Substitutions in a nanobody against an ATP-binding cassette domain

The target is an ATP-binding cassette domain-containing protein from Actinomycetes: MPVELTALGHRFGSEPWLFRAMDFTFREGAVYALTGPSGSGKSTLLGILAGWIAPTEGSVVTRRDRSATWVFQNPHGVPGRSALDHVALPRLARGAAPDVADEEARHLLDRFALGHVASREFRALSGGEAQRLMLARAIASDPEILLIDEPTAQLDPTTGDTVNAVIGELSRDDTVVIVATHDTRTRDACSAVLDLGRFSPQVEE

The starting binder is a nanobody: QLQLVESGGGLVQAGGSMRLSCAASRNIDLYMVGWHRQAPGKQRELVAKILGGETSYADSVKGRFTISRDNTKNTVYLQMNSLKVEDTAVYYCAALASGLDGFYWGQGTQVTVSS

Here is the predicted structure of the unmutated complex.
């Protein structure tokens, strides 16, 4: 099921419009890069898509029972829990048997090149490992909409490329995936682009 | 499935204080939890949020409201001081999953500030 934006616009109070008159459709099976300069409203649009922020005008049309998961810019987890526990938790929360949840989590860890750290506590993970773990946990929640906020912003380029490789593989799921980024390597790992600069009230080109 | 129940609302005089509670049915350590409010005739707005140890506030309540979390009780609080008539609204607790379940809202609690 696609996510449709119709005449979408937002501003905070009397501030200049971040974007306006946005018509766009996000489709399952693709990974979209949400691009634009700092302050263009990338994270604000993620908040609108998550239902966290009400848009000033226009609408977002989605399936009423569709699930959404938001991967925040900074990784976070329970410091003393293992990587495996983090990825198993979404399935356990939905009622999966513990052995099923662990088996599925191990497969996801392997898919995200994290098998070697399955027993390692979250606090002991590298930044790139922690970021890939957040993506694995998000996939384990089986989202219909996956929102990813600046996944490489705190990483050096080499470590960021390991995260970008994982992002490129997300297109195989029946999930609408939207990645807010200013990193051209992350953009290039995605399958489509929505440039917020196209919807600024100011004429730029 | 995560359930959120707000409590602590009611009538209070301007300048007064009130504490709202948001009790979660299970552990919320990995959730971003926020307080939103909707005044009559206005859009719902985010008032305060907490994720781990990080907090943020809307400009309209900064310095007057404090969000906090007690993970041993699976409860998030909103301490509201120096209340104004403009703070009158239904206050909702919301939790946004980071790699877990989706998005959850409580049923809301009315806060009425009288002059």

Numbering runs sequentially along each chain rather than by an antibody scheme. All structures and changes in binding here are predictions, not measurements.

The site is rich in aromatic side chains. Target W52 is surrounded by binder M32, H36, L46, A94, L96 and F103, with M32 and L96 also reaching target W70 and F72. Binder L51 lies against target F72 and H76, while CDR3 makes polar contacts with the target's helical residues R94 and R137. Each candidate carries substitutions in the incumbent, the best binder so far, and is compared with it.

Q: Do L to Q at position 30, S to A at position 98 and D to I at position 101 together improve binding?

A: No, predicted binding is worse. In the incumbent, L30 rests on target G77 and V78, S98 hydrogen-bonds to target R137, and D101 forms a salt bridge with target R94. The substitutions remove a hydrophobic side chain, a hydroxyl and a charge, but the candidate cannot be placed reliably and their effects cannot be separated.

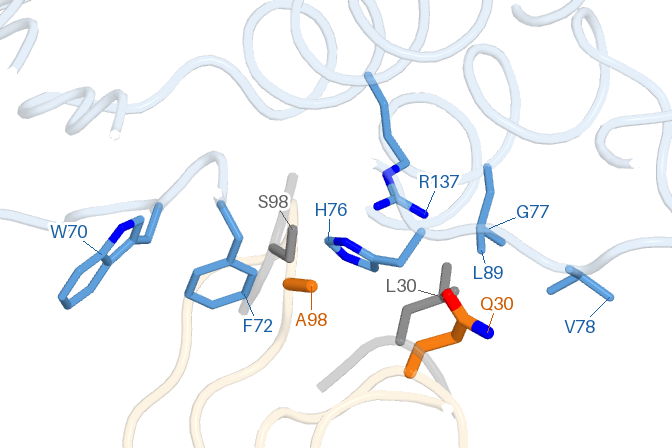
L to Q at position 30 and S to A at position 98, with old side chains gray, new ones orange and target residues, including F72, V78 and R137, blue. These views use one predicted model apiece and draw its polar contacts as dashes; the discussion ignores those that don't recur across predictions.

Q: Does A to G at position 97 give a stronger binder, a weaker binder or no change?

A: A stronger binder is predicted, and it becomes the incumbent. This CDR3 residue grazes target T69 and W70 as alanine, and W70 and F72 as glycine, while binder M32 loses its contact with target W70. The contacts do not explain the gain, though glycine may let the loop bend more comfortably.

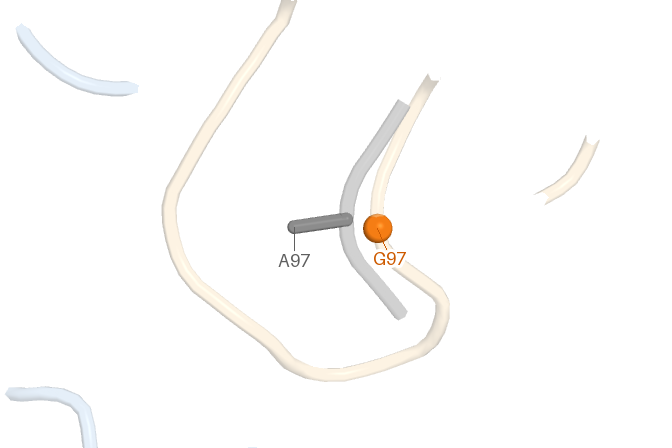
A to G at position 97, with no target residue close enough to draw.

Q: Are L to Y at position 30, L to K at position 96 and L to T at position 100 predicted to strengthen or weaken binding?

A: They are predicted to weaken it greatly. The three leucines cover target residues including V78, W52 and P90, respectively. Disturbing so much hydrophobic packing at once may be the cost, but no dependable pose emerges to show it.

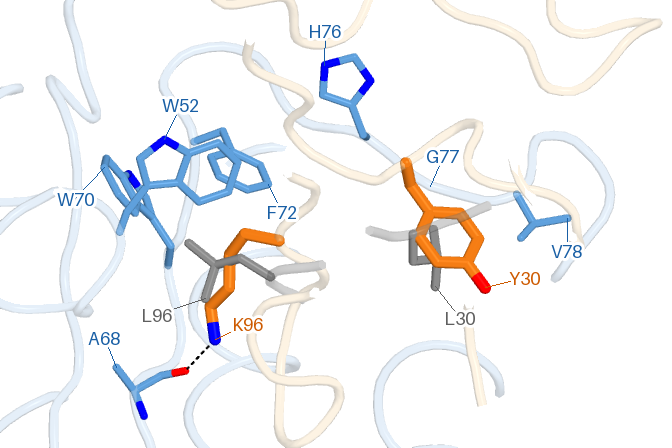
L to Y at position 30 and L to K at position 96, with target W52, W70, F72 and V78.

Q: How does L to I at position 51 affect the favourability of binding?

A: It is computed to be about the same, so leucine stays. Both isomers pack against target F72 and H76, suggesting that this CDR2 contact tolerates a change in branching.

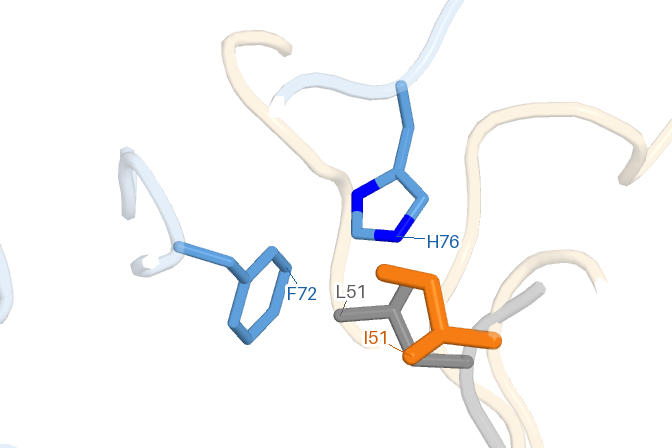
L to I at position 51, beside target F72 and H76.

Q: With G to M at position 34, does the binder hold onto the target as well as before?

A: No, it is expected to hold on far less well. Binder G34, in CDR1, lightly touches target W52, and the candidate has no reliable pose. There is probably too little room for a long side chain beside that ring.

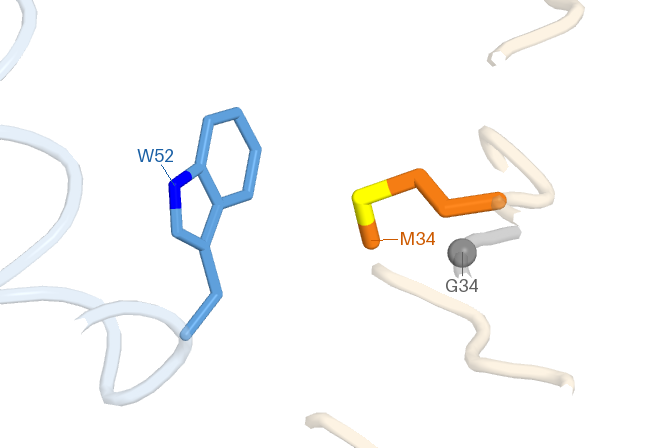
G to M at position 34, beside target W52.

Q: Do K to I at position 49, L to F at position 96 and G to T at position 99 improve binding?

A: No, predicted binding is much worse. In the incumbent, K49 brushes target W52, L96 lies among the target's aromatic rings, and G99 shares a backbone hydrogen bond with target W70. Added bulk in CDR3 could disrupt this fit, but the pose is uncertain and this candidate isolates no cause.

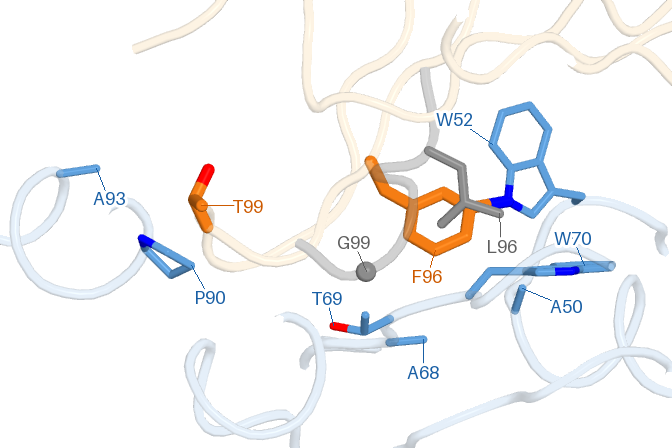
L to F at position 96 and G to T at position 99, with target W52, T69 and W70.

Q: Where does G to N at position 99 belong: stronger binder, weaker binder or no change?

A: It is modelled as a much weaker binder. Glycine bonds backbone to backbone with target W70, whereas asparagine yields no convincing complex. That close approach may leave no space for a side chain.

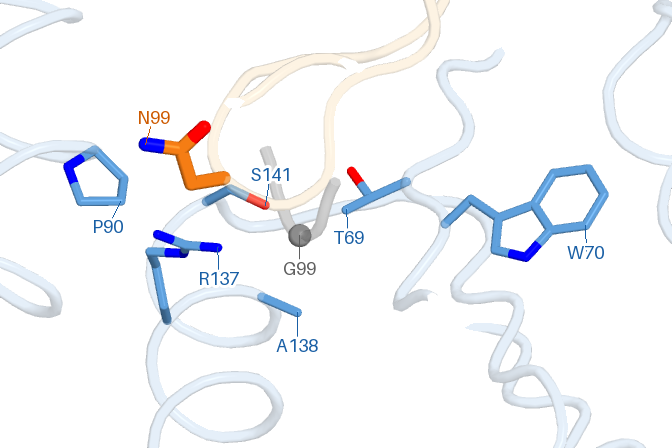
G to N at position 99, with target W70, R137 and A138.

Q: Is L to F at position 30 predicted to strengthen or weaken binding?

A: It is predicted to weaken it. Phenylalanine keeps leucine's contacts with target G77, V78 and R137 and adds H86 and L89. Binder D29 and L96 also gain packing, but binder D101 loses its salt bridge. The larger ring may unsettle the overall fit, so more contact need not mean a better design.

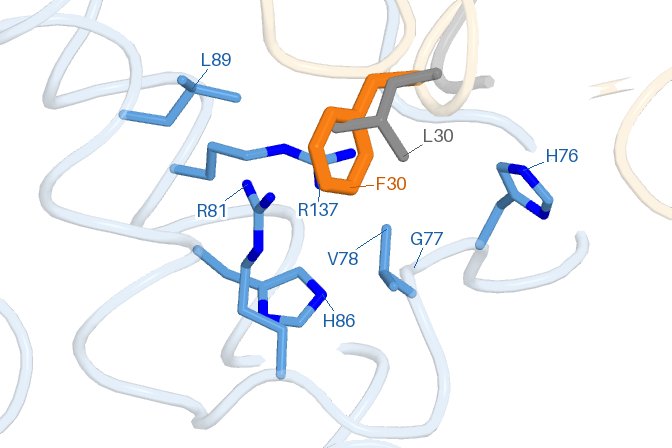
L to F at position 30, with target V78, H86, L89 and R137.

Q: What does D to N at position 101 do to the favourability of binding?

A: It is essentially unaffected in the prediction, and aspartate stays. The salt bridge with target R94 gives way to hydrogen bonds with target T69 and the backbone of target S141, which may compensate.

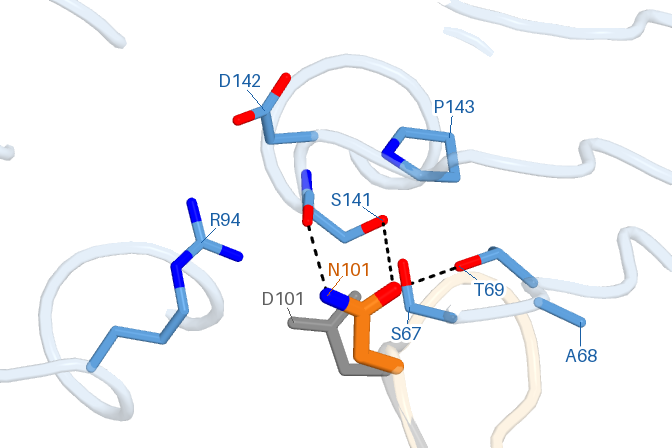
D to N at position 101, with target T69, R94 and S141.

Q: With D to H at position 101, does the binder hold on as well as before?

A: Yes, about as well by prediction, so the incumbent stands. Histidine trades the salt bridge for a hydrogen bond to target S67. With two polar replacements tolerated, the charge pair appears dispensable.

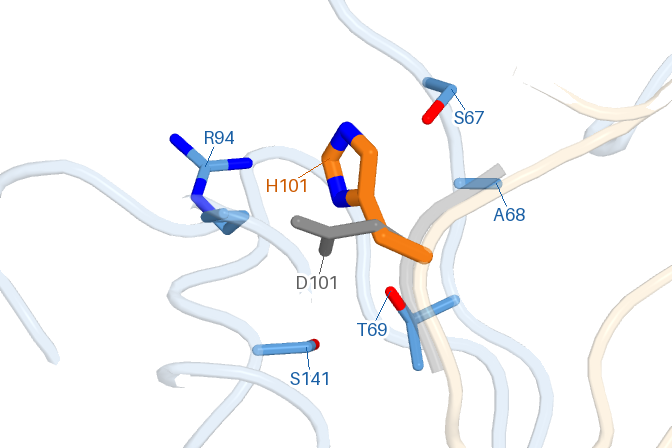
D to H at position 101, with target S67 and R94.

Q: Does G to T at position 99, on its own, improve binding?

A: No, it makes predicted binding far worse. As with asparagine, no trustworthy pose remains. Threonine may obstruct the backbone bond to target W70 or resist a turn that glycine adopts easily. This substitution could by itself account for the earlier loss in the triple that includes it.

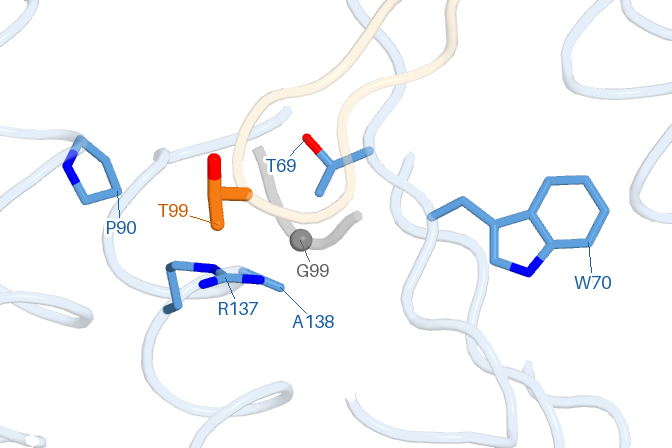
G to T at position 99, laid onto the earlier design's pose, with target W70, R137 and A138.

Q: Do G to D at position 52, L to K at position 96 and F to T at position 103 give a stronger binder, a weaker binder or no change?

A: A stronger binder is predicted, and all three carry forward. Where binder G52 only grazes target H76, D52 packs against it and hydrogen-bonds to target N74 and H76. Binder K96 keeps target W52 and W70, loses F72 and bonds to the backbone of target A68. Binder T103 keeps target W52 but loses G51, and binder S98 gains a bond to the backbone of target F72.

The new hydrogen bonds plausibly help, though no single substitution can take the credit. Lysine at position 96 also appears in an earlier losing triple, so a poor combination does not rule out each of its members.

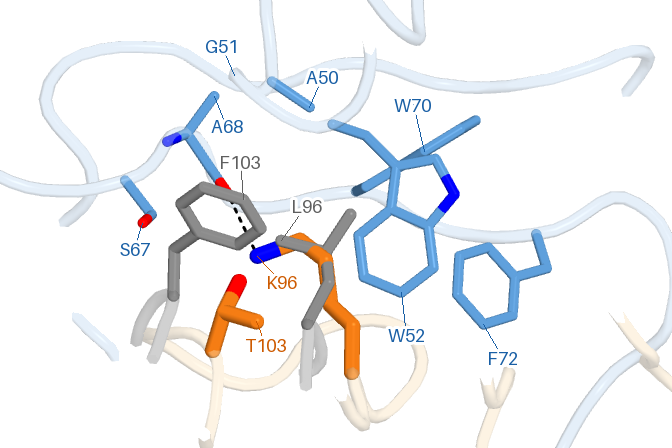
L to K at position 96 and F to T at position 103, with target W52, A68 and W70.

Q: Is G to H at position 102 predicted to strengthen or weaken binding?

A: It is predicted to weaken it. Glycine just reaches target S67, while histidine finds no lasting partner on the target. It may restrict CDR3 while offering nothing in return.

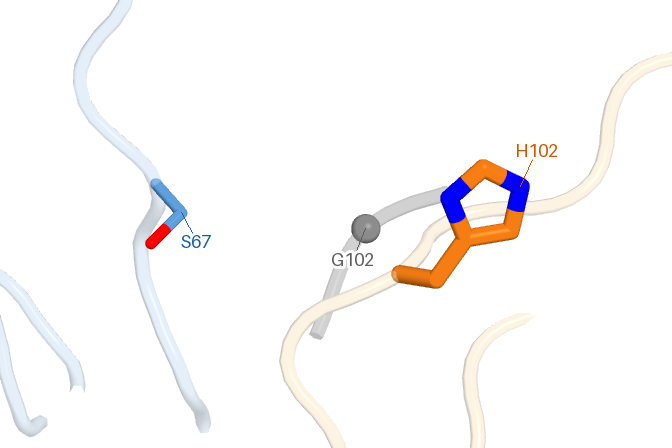
G to H at position 102, with target S67.

Q: How is the favourability of binding affected by V to A at position 33, G to M at position 34 and A to M at position 94?

A: It falls sharply in the prediction. Binder A94 sits against target W52, which binder V33 and G34 also brush. The candidate has no credible pose, but crowding of that ring is plausible, since methionine at position 34 is costly even alone.

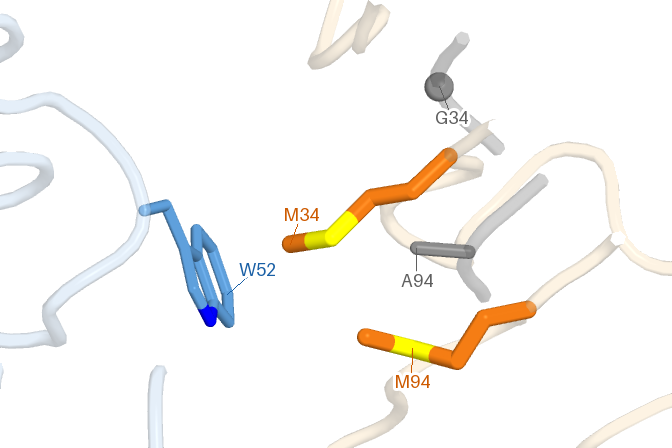
A to M at position 94 and G to M at position 34, beside target W52.

Q: With V to W at position 33, does the binder keep its hold on the target?

A: No, its predicted hold is far weaker. Either residue only skims target W52, but the pose shifts, and binder L30, L51 and D52 lose interactions with target H76. The bulky tryptophan seems to act indirectly, perhaps by displacing neighbouring loops.

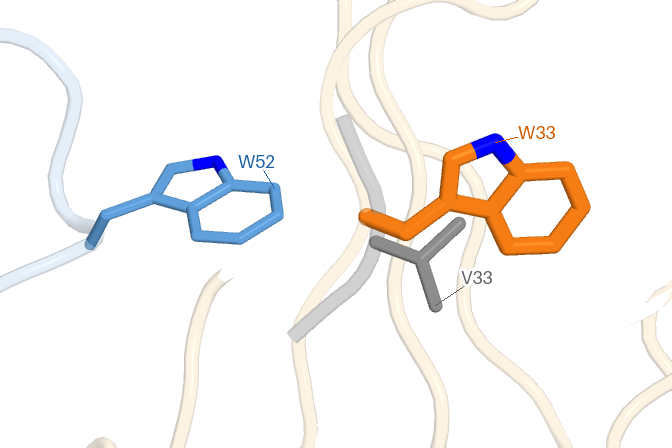
V to W at position 33, with target W52.

Q: Does K to S at position 96 improve binding?

A: Yes, predicted binding improves, and serine is kept. It still touches target W52 but gives up lysine's contacts with target W70 and A68. Binder T103 gains a hydrogen bond to target W52, and binder L30 regains target G77, while binder L30 and S98 leave target H76. A smaller residue may let its neighbours settle better.

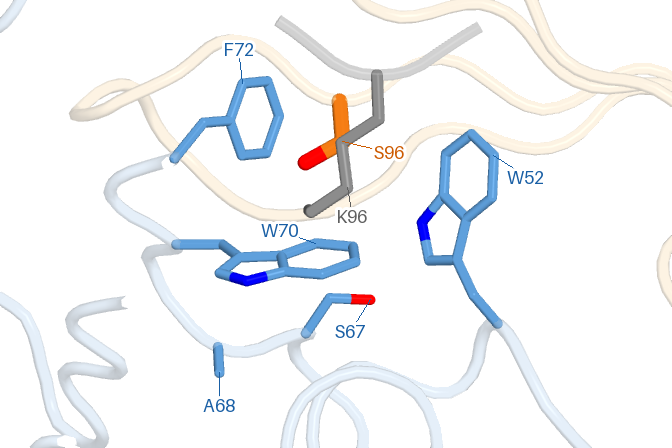
K to S at position 96, with target W52, A68 and W70.

The best design overall is: QLQLVESGGGLVQAGGSMRLSCAASRNIDLYMVGWHRQAPGKQRELVAKILDGETSYADSVKGRFTISRDNTKNTVYLQMNSLKVEDTAVYYCAASGSGLDGTYWGQGTQVTVSS

It is predicted to bind far better than the start and carries G to D at position 52, L to S at position 96, A to G at position 97 and F to T at position 103.

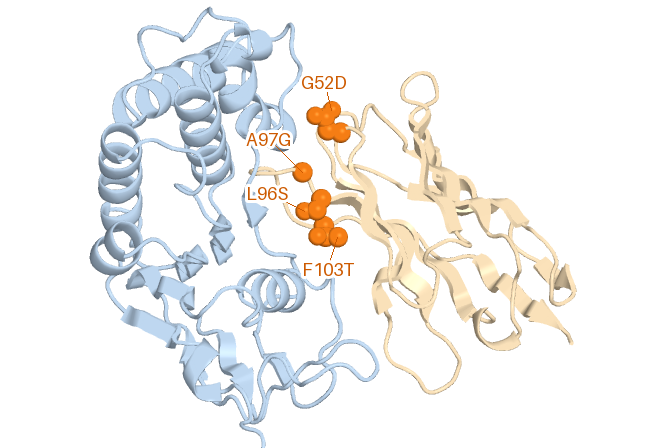
The whole final complex, with the target pale blue, the binder pale orange and side chains that differ from the start as orange spheres.

The predictions favour a binder that encloses target W52 without crowding it, using M32, H36, L46, A94, S96 and T103, with G34 and V33 kept beside them. In CDR3 they favour serine over lysine at position 96, glycine at positions 97 and 102, and especially glycine at position 99, whose backbone bonds to target W70 and A138. Binder S98 and L100 meet target R137, though neither is tested alone, and position 101 accepts several polar side chains.

Along the target loop from F72 to V78, the predictions favour leucine at binder position 30 and leucine or isoleucine at position 51, with aspartate at position 52 as part of a successful combination. They disfavour an aromatic ring at position 30, added bulk at positions 33, 34 and 102, and a side chain at position 99.